Interviewer: What is the target, and where does the binder sit on it?

Designer: It is a glyoxylase I family protein from Caulobacter, possibly a single domain. The binder, a nanobody, sits on a patch of helices and neighboring loops. The structures and outcomes here all come from computer predictions, with no laboratory measurement behind them.

Interviewer: The target sequence is: MPASSSPLASVLGPSHIALEVADLERSLQFYTSVLGLEIFYDERQTATPPSIKGVVAGFAIELAQIQPPPAANGPTQVKPPAGAPCVAFTVEDAIGAHGRLRAAGVSVESAVKEVQGVKFFYVYDPDGYPMELIEFPPGARALADLRRYFDATPSV

The starting nanobody, our first baseline, is: QVQLVESGGGSVQAGGSLRLSCAASGYTDSLLTMGWFRQAPGKEREGVAALNTRLGVPYYADSVKGRFTVSLDNAKNTVYLQMNSLKPEDTALYYCAATDEPGWPSLSESDYNYWGQGTQVTVSA

The two are predicted to dock like this:
């Protein structure tokens, strides 16, 4: 490994995700009801575009109203393109969460998938943004926690 | 194979109240969202309120927030629109709408695939 190179951007850490949404109030209601979003900074009346910042289990999310806003009786979705990045959230019980979301009429994949003890499925927000809900084996809370189980020296 | 029948429309003076009902019949167990739309003479139909039928979570147009309340009676498969503090600009034909497609409540008519015939609300000055 080259030991002398420094990254050009000197990243200090993750900050947040930001989503442009077709209808900020609808999205806020979804994230509050489905993922437990708690607003910590409300700029719906003071920013251009209108926006809010909140946290889901301590992970920061910004929702911003797309500009120009859709017509009153027009489409209510951004509809991100295929291959758009997917945000993942760790859950305690993927099978239970899937059942509750499906029963509530939320757009979810039909089944929970399992690979090597990791259980996951995709859920879609009001704009069609994909989100992965993922449960790790005991002792792990995020993907990076699995490094110590995958940091074997592979054959080259 | 889902039918929606609205009732409760009528005439009232400004400041008054009305309660609209929408009775759903047929394959109602598949319905995930129900909503209310309205169309004033010479205007396009617009969303008023919508409700997730499983969670009871409502969503309102800005023009009616604080004045209108949408609710559901699951035992009767009936959605209500309680309209308080009515204004002449609330005069319209009110439609009940529903969808069986997964998603989140919306005020866009294109998201709904079942419609009632409408009930008239007239608010005089």
């Amino acid at each position: 490994m080259p030991a002398s190179s420094s990254p050009l951007a000197s990243v200090l850490g993750p900050s947040h995700i930001a989503l442009e949404v077709a209808d900020l109030e609808r999205s806020l209601q979804f994230y509050t009801s489905v993922l437990g979003l708690e607003i910590f900074y409300d700029e719906r009346q003071t920013a251009t575009p209108p926006s809010i910042k909140g946290v889901v289990a301590g992970f920061a999310i910004e929702l911003a109203q797309i500009q120009p806003p859709p017509a009153a009786n027009g489409p209510t979705q951004v509809k991100p393109p295929a291959g758009a990045p997917c945000v993942a959230f760790t859950v305690e019980d993927a099978i239970g969460a899937h059942g509750r979301l499906r029963a509530a009429g939320v757009s979810v994949e039909s089944a929970v998938k399992e690979v090597q003890g990791v259980k996951f499925f995709y859920v879609y927000d009001p704009d069609g943004y994909p989100m992965e809900l993922i449960e790790f084996p005991p002792g792990a809370r995020a993907l990076a926690d699995l490094r110590r189980y995958f940091d074997a020296t592979p054959s080259v | 194979q889902v039918q929606l029948v609205e009732s409760g429309g009528g005439s009232v003076q400004a400041g008054g109240s009305l309660r609209l009902s929408c009775a759903a019949s047929g394959y109602t167990d598949s319905l995930l969202t129900m909503g209310w739309f309205r169309q004033a003479p010479g205007k396009e139909r617009e969303g008023v309120a919508a409700l997730n039928t499983r969670l009871g979570v409502p969503y309102y147009a800005d023009s009616v927030k604080g004045r209108f309340t949408v609710s559901l009676d699951n035992a009767k498969n009936t959605v209500y629109l309680q309209m308080n503090s009515l204004k002449p600009e609330d005069t319209a034909l009110y439609y009940c709408a529903a969808t069986d497609e997964p998603g989140w409540p919306s005020l866009s008519e294109s998201d709904y695939n079942y419609w009632g015939q409408g009930t008239q609300v007239t608010v005089s000055a």

Which residues meet?

Designer: Numbering each chain sequentially, without an antibody scheme, the binder's CDR2 loop reaches target Asp23, Glu25, Arg26, Gln29, Ala103 and Ala104. Its CDR3 loop meets target residues including Arg26, Phe30, Val34, Thr76 and Gly105 through Ser107.

Interviewer: What happens with alanine in place of the binder's Pro58, isoleucine in place of Pro102 and tyrosine in place of Leu107?

Designer: Binding is predicted to weaken greatly. In the baseline, Pro58's backbone hydrogen-bonds to target Gln29, Pro102 rests against target Ser107, and Leu107 grazes target Ala72. The variant has no reliable placement, so no single edit can be blamed.

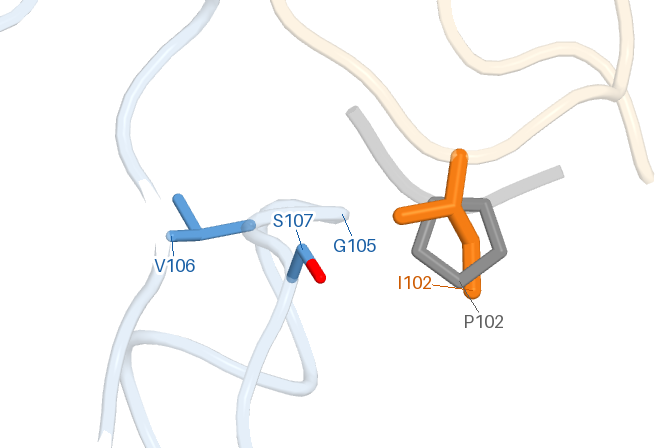
Isoleucine in place of binder Pro102 near target Gly105, Val106 and Ser107, with the old side chain gray, the new orange and target residues blue. Each close-up shows one of several predicted models, with close polar atoms joined by dashes; the discussion ignores those that don't recur across predictions.

Interviewer: And glutamine in place of Pro105, in the binder's CDR3?

Designer: That is predicted to impair binding. Proline's backbone hydrogen bond to target Arg26 gives way to a bond with target Gln29. The neighboring Trp104 also loses its backbone bond to Arg26, and binder Arg54 and Pro102 lose packing. The rigid proline may help hold the loop's shape.

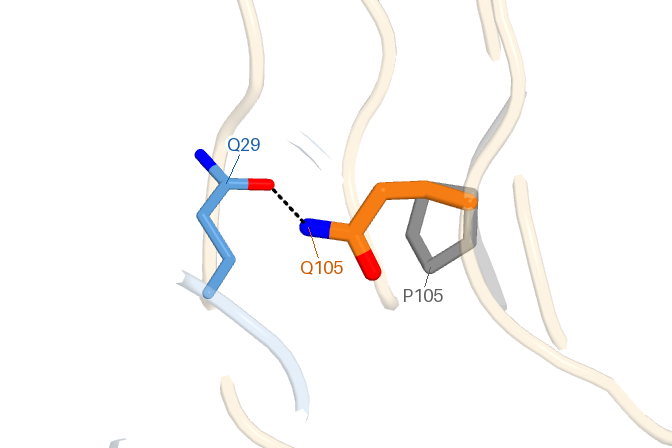
Glutamine in place of binder Pro105, with target Gln29.

Interviewer: What about phenylalanine in place of the binder's Leu32, serine in place of Pro58 and valine in place of Gly103?

Designer: Together they are predicted to weaken binding severely. Leu32, in CDR1, lies against target Gly105, which also forms a backbone-to-backbone hydrogen bond with binder Gly103. So close an approach may leave little room for bulk, but the variant's position is too uncertain to check.

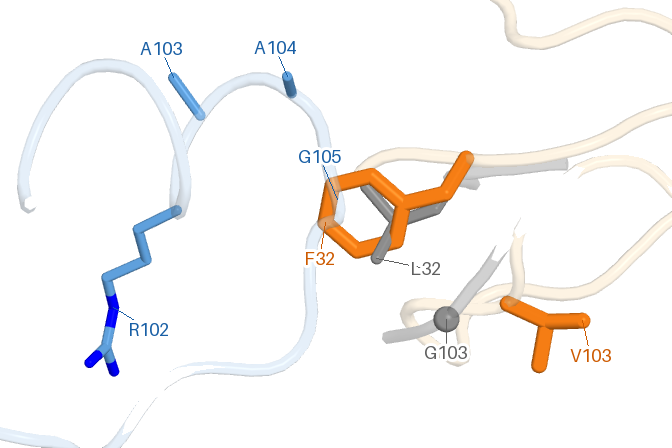
Phenylalanine in place of binder Leu32 and valine in place of Gly103, near target Arg102 through Gly105.

Interviewer: Suppose the binder has tyrosine in place of Leu107 and aspartate in place of Ser108.

Designer: The pair is predicted to impair binding. Serine hydrogen-bonds to the backbone of target Gly74 and sits against target Thr76, whereas aspartate only brushes that loop. Tyrosine makes just glancing contact. Binder Trp104 loses its hydrogen bond to target Gln29, and a new salt bridge from binder Lys65 to target Glu25 apparently cannot offset the losses.

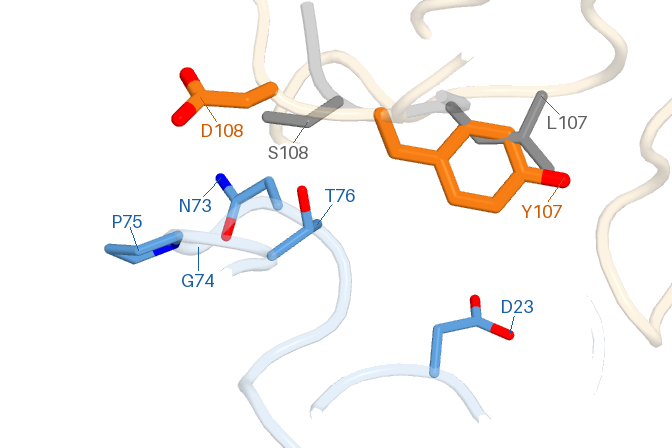
Tyrosine in place of binder Leu107 and aspartate in place of Ser108, near target Asp23 and Asn73 through Thr76.

Interviewer: How about lysine in place of the binder's Leu32, aspartate in place of Pro58 and asparagine in place of Ser108?

Designer: Binding is predicted to weaken sharply. The original residues touch target Gly105, Gln29, and Gly74 and Thr76, respectively, while the variant has no dependable fit. Bringing two new charges to the interface could be costly, though the edits cannot be separated.

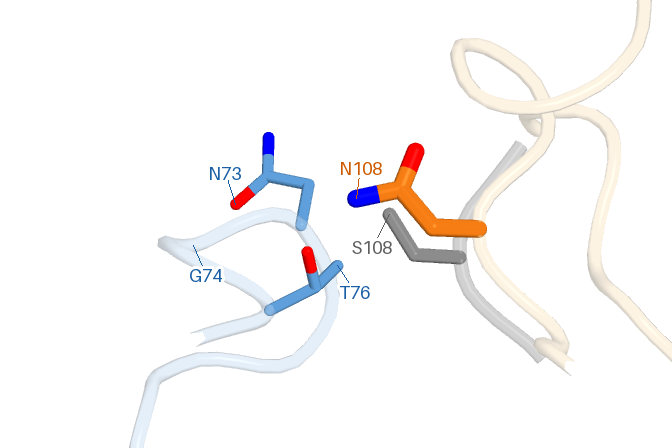
Asparagine in place of binder Ser108, near target Asn73, Gly74 and Thr76.

Interviewer: What of isoleucine in place of the binder's Pro102 with aspartate in place of Ser108?

Designer: This is predicted to impair binding heavily. The edits put contacts with target Ser107, Gly74 and Thr76 at risk, and no trustworthy complex emerges. Both variants with this aspartate fare poorly, but neither isolates it.

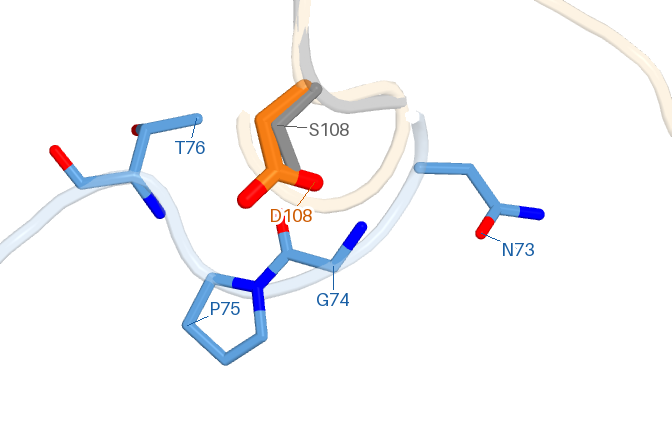
Aspartate in place of binder Ser108, overlaid on the baseline pose near target Asn73 through Thr76.

Interviewer: And in the binder's CDR2, valine in place of Thr53, lysine in place of Arg54 and alanine in place of Pro58?

Designer: These are predicted to improve binding, and the variant becomes the baseline. Position 53 has no consistent target contact either way. Lysine keeps arginine's packing against target Ala104 but gives up its packing and hydrogen bond with target Ala103. Alanine retains the bond to target Gln29, which uses the backbone. These contacts do not explain the gain.

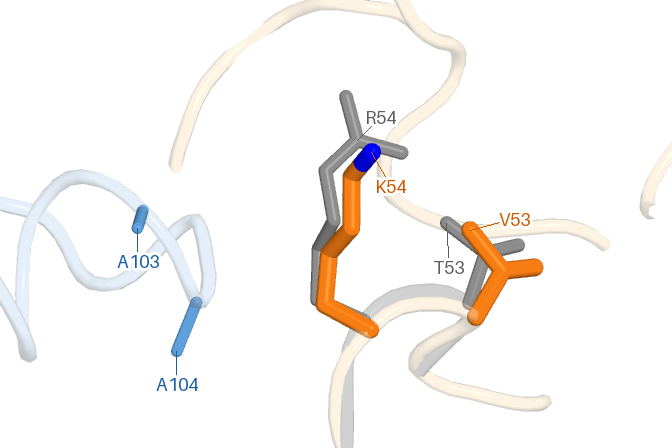
Valine in place of binder Thr53 and lysine in place of Arg54, near target Ala103 and Ala104.

Interviewer: What does isoleucine in place of the binder's Tyr59 do?

Designer: It is predicted to weaken binding. This CDR2 tyrosine spreads across target Asp23, Glu25 and Arg26 and hydrogen-bonds to Asp23. Isoleucine keeps only the Arg26 contact. A broad ring with a polar tip probably suits this charged surface better than a shorter, purely nonpolar side chain.

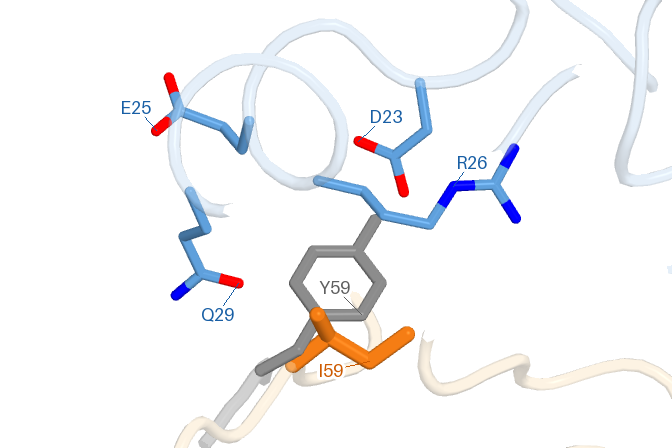
Isoleucine in place of binder Tyr59, with target Asp23, Glu25, Arg26 and Gln29.

Interviewer: Consider tyrosine in place of the binder's Trp104, isoleucine in place of Pro105 and aspartate in place of Ser110.

Designer: They are predicted to impair binding drastically. Trp104 nestles among target Arg26, Gln29, Phe30, Ser33, Val34, Val106 and Pro126, while Pro105 now only skims Arg26 and Ser110 has no lasting contact. A smaller ring may underfill that largely nonpolar pocket, but three edits and an unresolved pose leave this an inference.

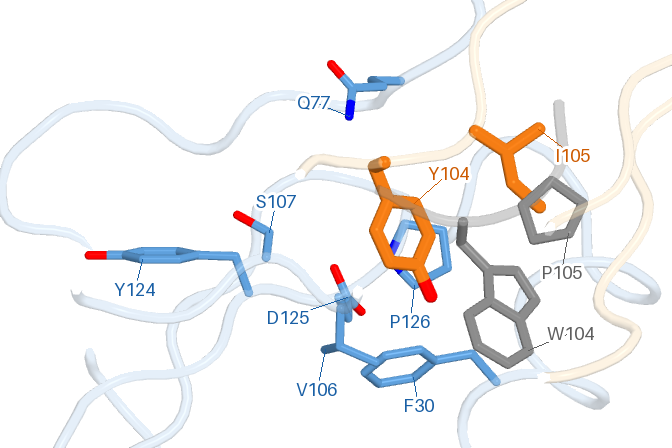
Tyrosine in place of binder Trp104 and isoleucine in place of Pro105, near target Phe30, Val106 and Pro126.

Interviewer: What about asparagine in place of the binder's Leu32 and histidine in place of Gly103?

Designer: Binding is predicted to weaken dramatically. Both original residues meet target Gly105, and the variant finds no convincing placement. Histidine may crowd the backbone pairing, or asparagine may replace leucine's nonpolar surface poorly.

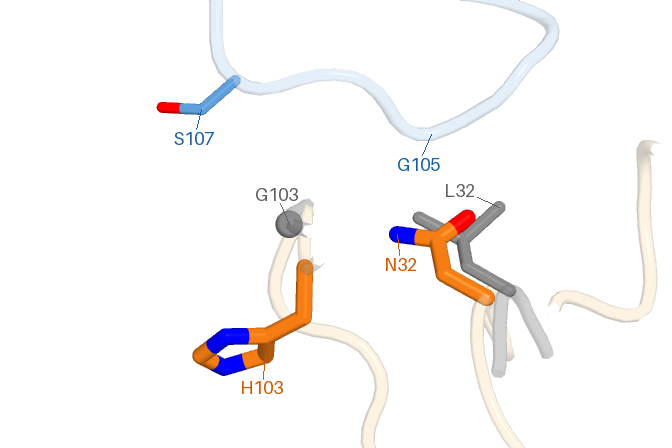
Asparagine in place of binder Leu32 and histidine in place of Gly103, near target Gly105 and Ser107.

Interviewer: And isoleucine in place of the binder's Pro102, by itself?

Designer: That edit is predicted to strengthen binding, so it joins the baseline. Proline touches target Ser107, yet isoleucine has no persistent contact. Binder Tyr59 gains packing against target Gln29 but loses its bond to Asp23. Binder Lys65 settles against target Glu25, near the similarly charged Arg44, while binder Ala58 loses its hydrogen bond and Trp104 its Ser33 contact. The benefit may be indirect, through loop shape; the contacts alone leave it unexplained.

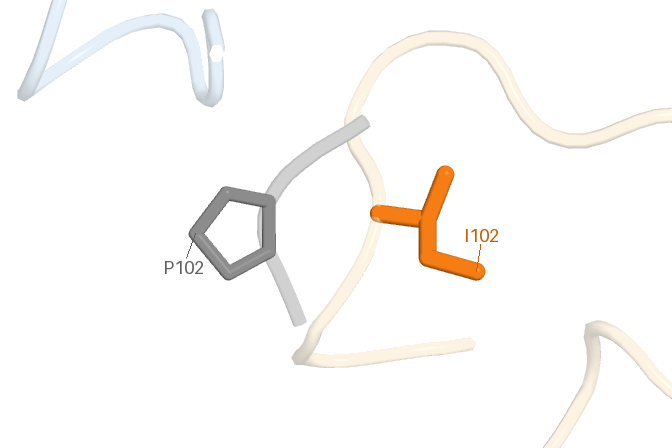
Isoleucine in place of binder Pro102, with the old binder overlaid on the new pose and no target residue near enough to draw.

Interviewer: What happens with tyrosine in place of the binder's Leu107 and asparagine in place of Ser108?

Designer: The pair is predicted to improve binding and is carried forward. Tyrosine only grazes target Asp23 and Ala72, and asparagine drops serine's faint contact with target Thr76. Elsewhere, binder Ile102 now meets target Ser107 and Trp104 regains target Ser33, although binder Ser106 leaves Thr76. CDR3 may simply seat better, with neither edit individually credited.

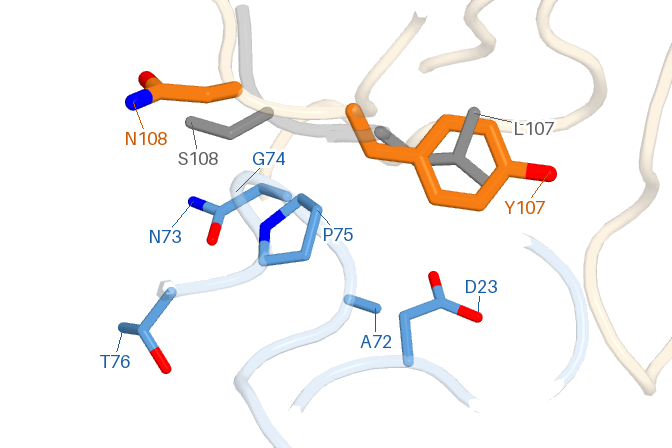
Tyrosine in place of binder Leu107 and asparagine in place of Ser108, near target Asp23 and Ala72 through Thr76.

Interviewer: How about asparagine in place of Val57, in the binder's CDR2?

Designer: It is predicted to impair binding. Valine lightly touches target Gln29 and Ser33, and asparagine hydrogen-bonds to both, so the contacts do not account for the loss. Perhaps the new bonds fail to repay the cost of stripping water from the amide.

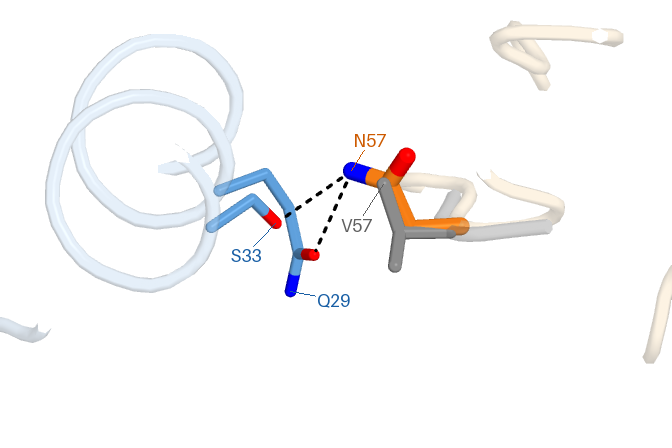
Asparagine in place of binder Val57, with target Gln29 and Ser33.

Interviewer: And arginine in place of the binder's Tyr59, with arginine in place of Trp104?

Designer: Binding is predicted to weaken by a wide margin. Tyr59 covers target Glu25, Arg26 and Gln29, and Trp104 fills the pocket by target Phe30. No reliable arrangement remains. Both new charges could repel target Arg26, and the pocket likely suits a charge poorly.

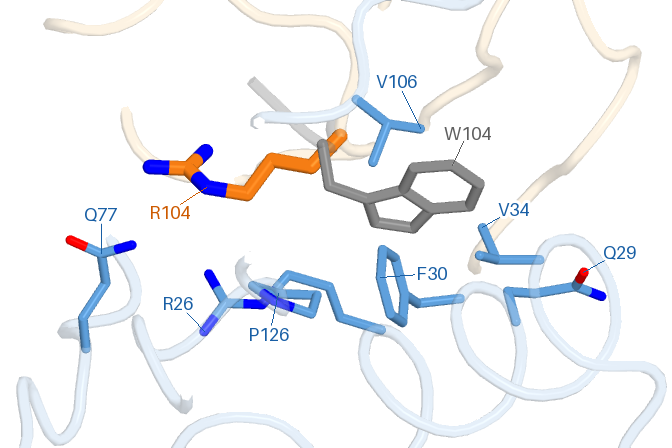
Arginine in place of binder Trp104, overlaid on the baseline pose near target Arg26, Phe30, Val34 and Pro126.

Interviewer: What does proline in place of the binder's Ser106 do?

Designer: This single edit is predicted to impair binding severely. Serine merely brushes target Arg26, so losing that contact hardly explains why the variant cannot be placed with confidence. Proline restricts the backbone and removes its amide hydrogen, which may distort the turn carrying Trp104.

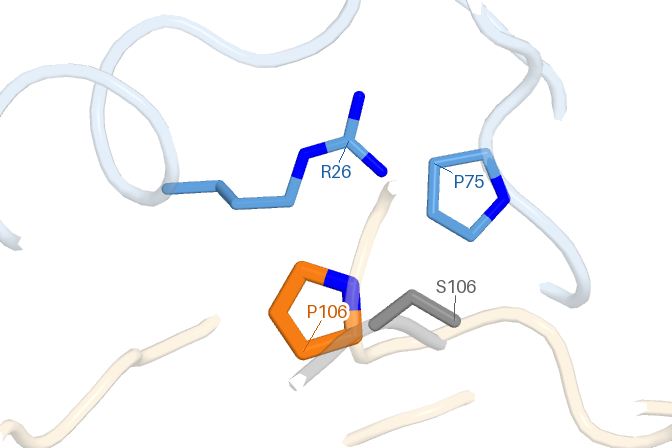
Proline in place of binder Ser106, overlaid on the baseline pose near target Arg26 and Pro75.

Interviewer: What about tyrosine in place of the binder's Trp104, leucine in place of Tyr107 and aspartate in place of Asn108?

Designer: They are predicted to weaken binding greatly. Tyr107 and Asn108 have little or no target contact, whereas Trp104 occupies the pocket. That makes losing tryptophan the likeliest cause, though the variant yields no credible pose and the other edits may contribute.

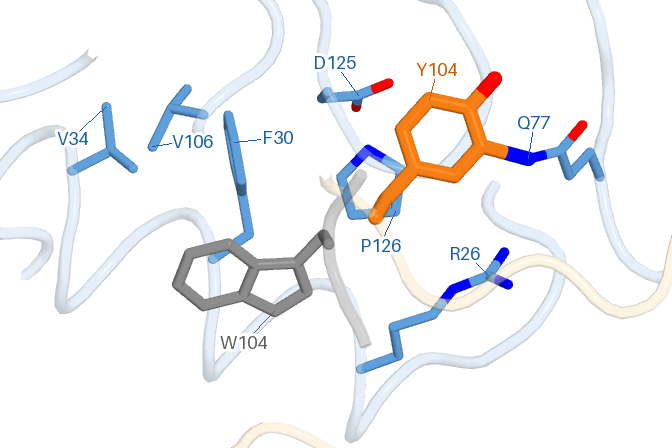
Tyrosine in place of binder Trp104, near target Arg26, Phe30, Val34, Val106 and Pro126.

Interviewer: Which design comes out best overall?

Designer: The baseline carrying Val53, Lys54, Ala58, Ile102, Tyr107 and Asn108. Its modelled interface is confident, and it is predicted to bind far better than the start. It includes all three edits from the first variant, so their effects appear to depend on context.

Its sequence is: QVQLVESGGGSVQAGGSLRLSCAASGYTDSLLTMGWFRQAPGKEREGVAALNVKLGVAYYADSVKGRFTVSLDNAKNTVYLQMNSLKPEDTALYYCAATDEIGWPSYNESDYNYWGQGTQVTVSA

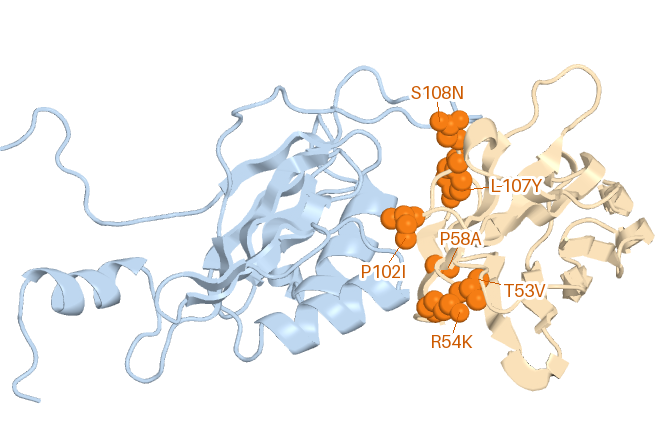
The final complex, with the target pale blue, the binder pale orange and side chains differing from the start as orange spheres.

Interviewer: So what does this target want from a binder?

Designer: The predictions favor tryptophan at binder position 104, in the pocket lined by target Phe30, Val34, Val106 and Pro126, and tyrosine at 59, across target Glu25, Arg26 and Gln29. They favor keeping binder Gly103 and Leu32 against target Gly105. Of these four, only Tyr59 is edited alone, so the others are less certain.

Around that core, the best design has isoleucine at 102 and proline at 105, with Asn52, Lys54 and Leu55 meeting target Ala104 and framework Lys65 pairing with target Glu25. The predictions argue against proline at binder position 106, glutamine at 105 and asparagine at 57, despite its extra hydrogen bonds. More tentatively, they discourage aspartate at 108 and a smaller or charged side chain at 104.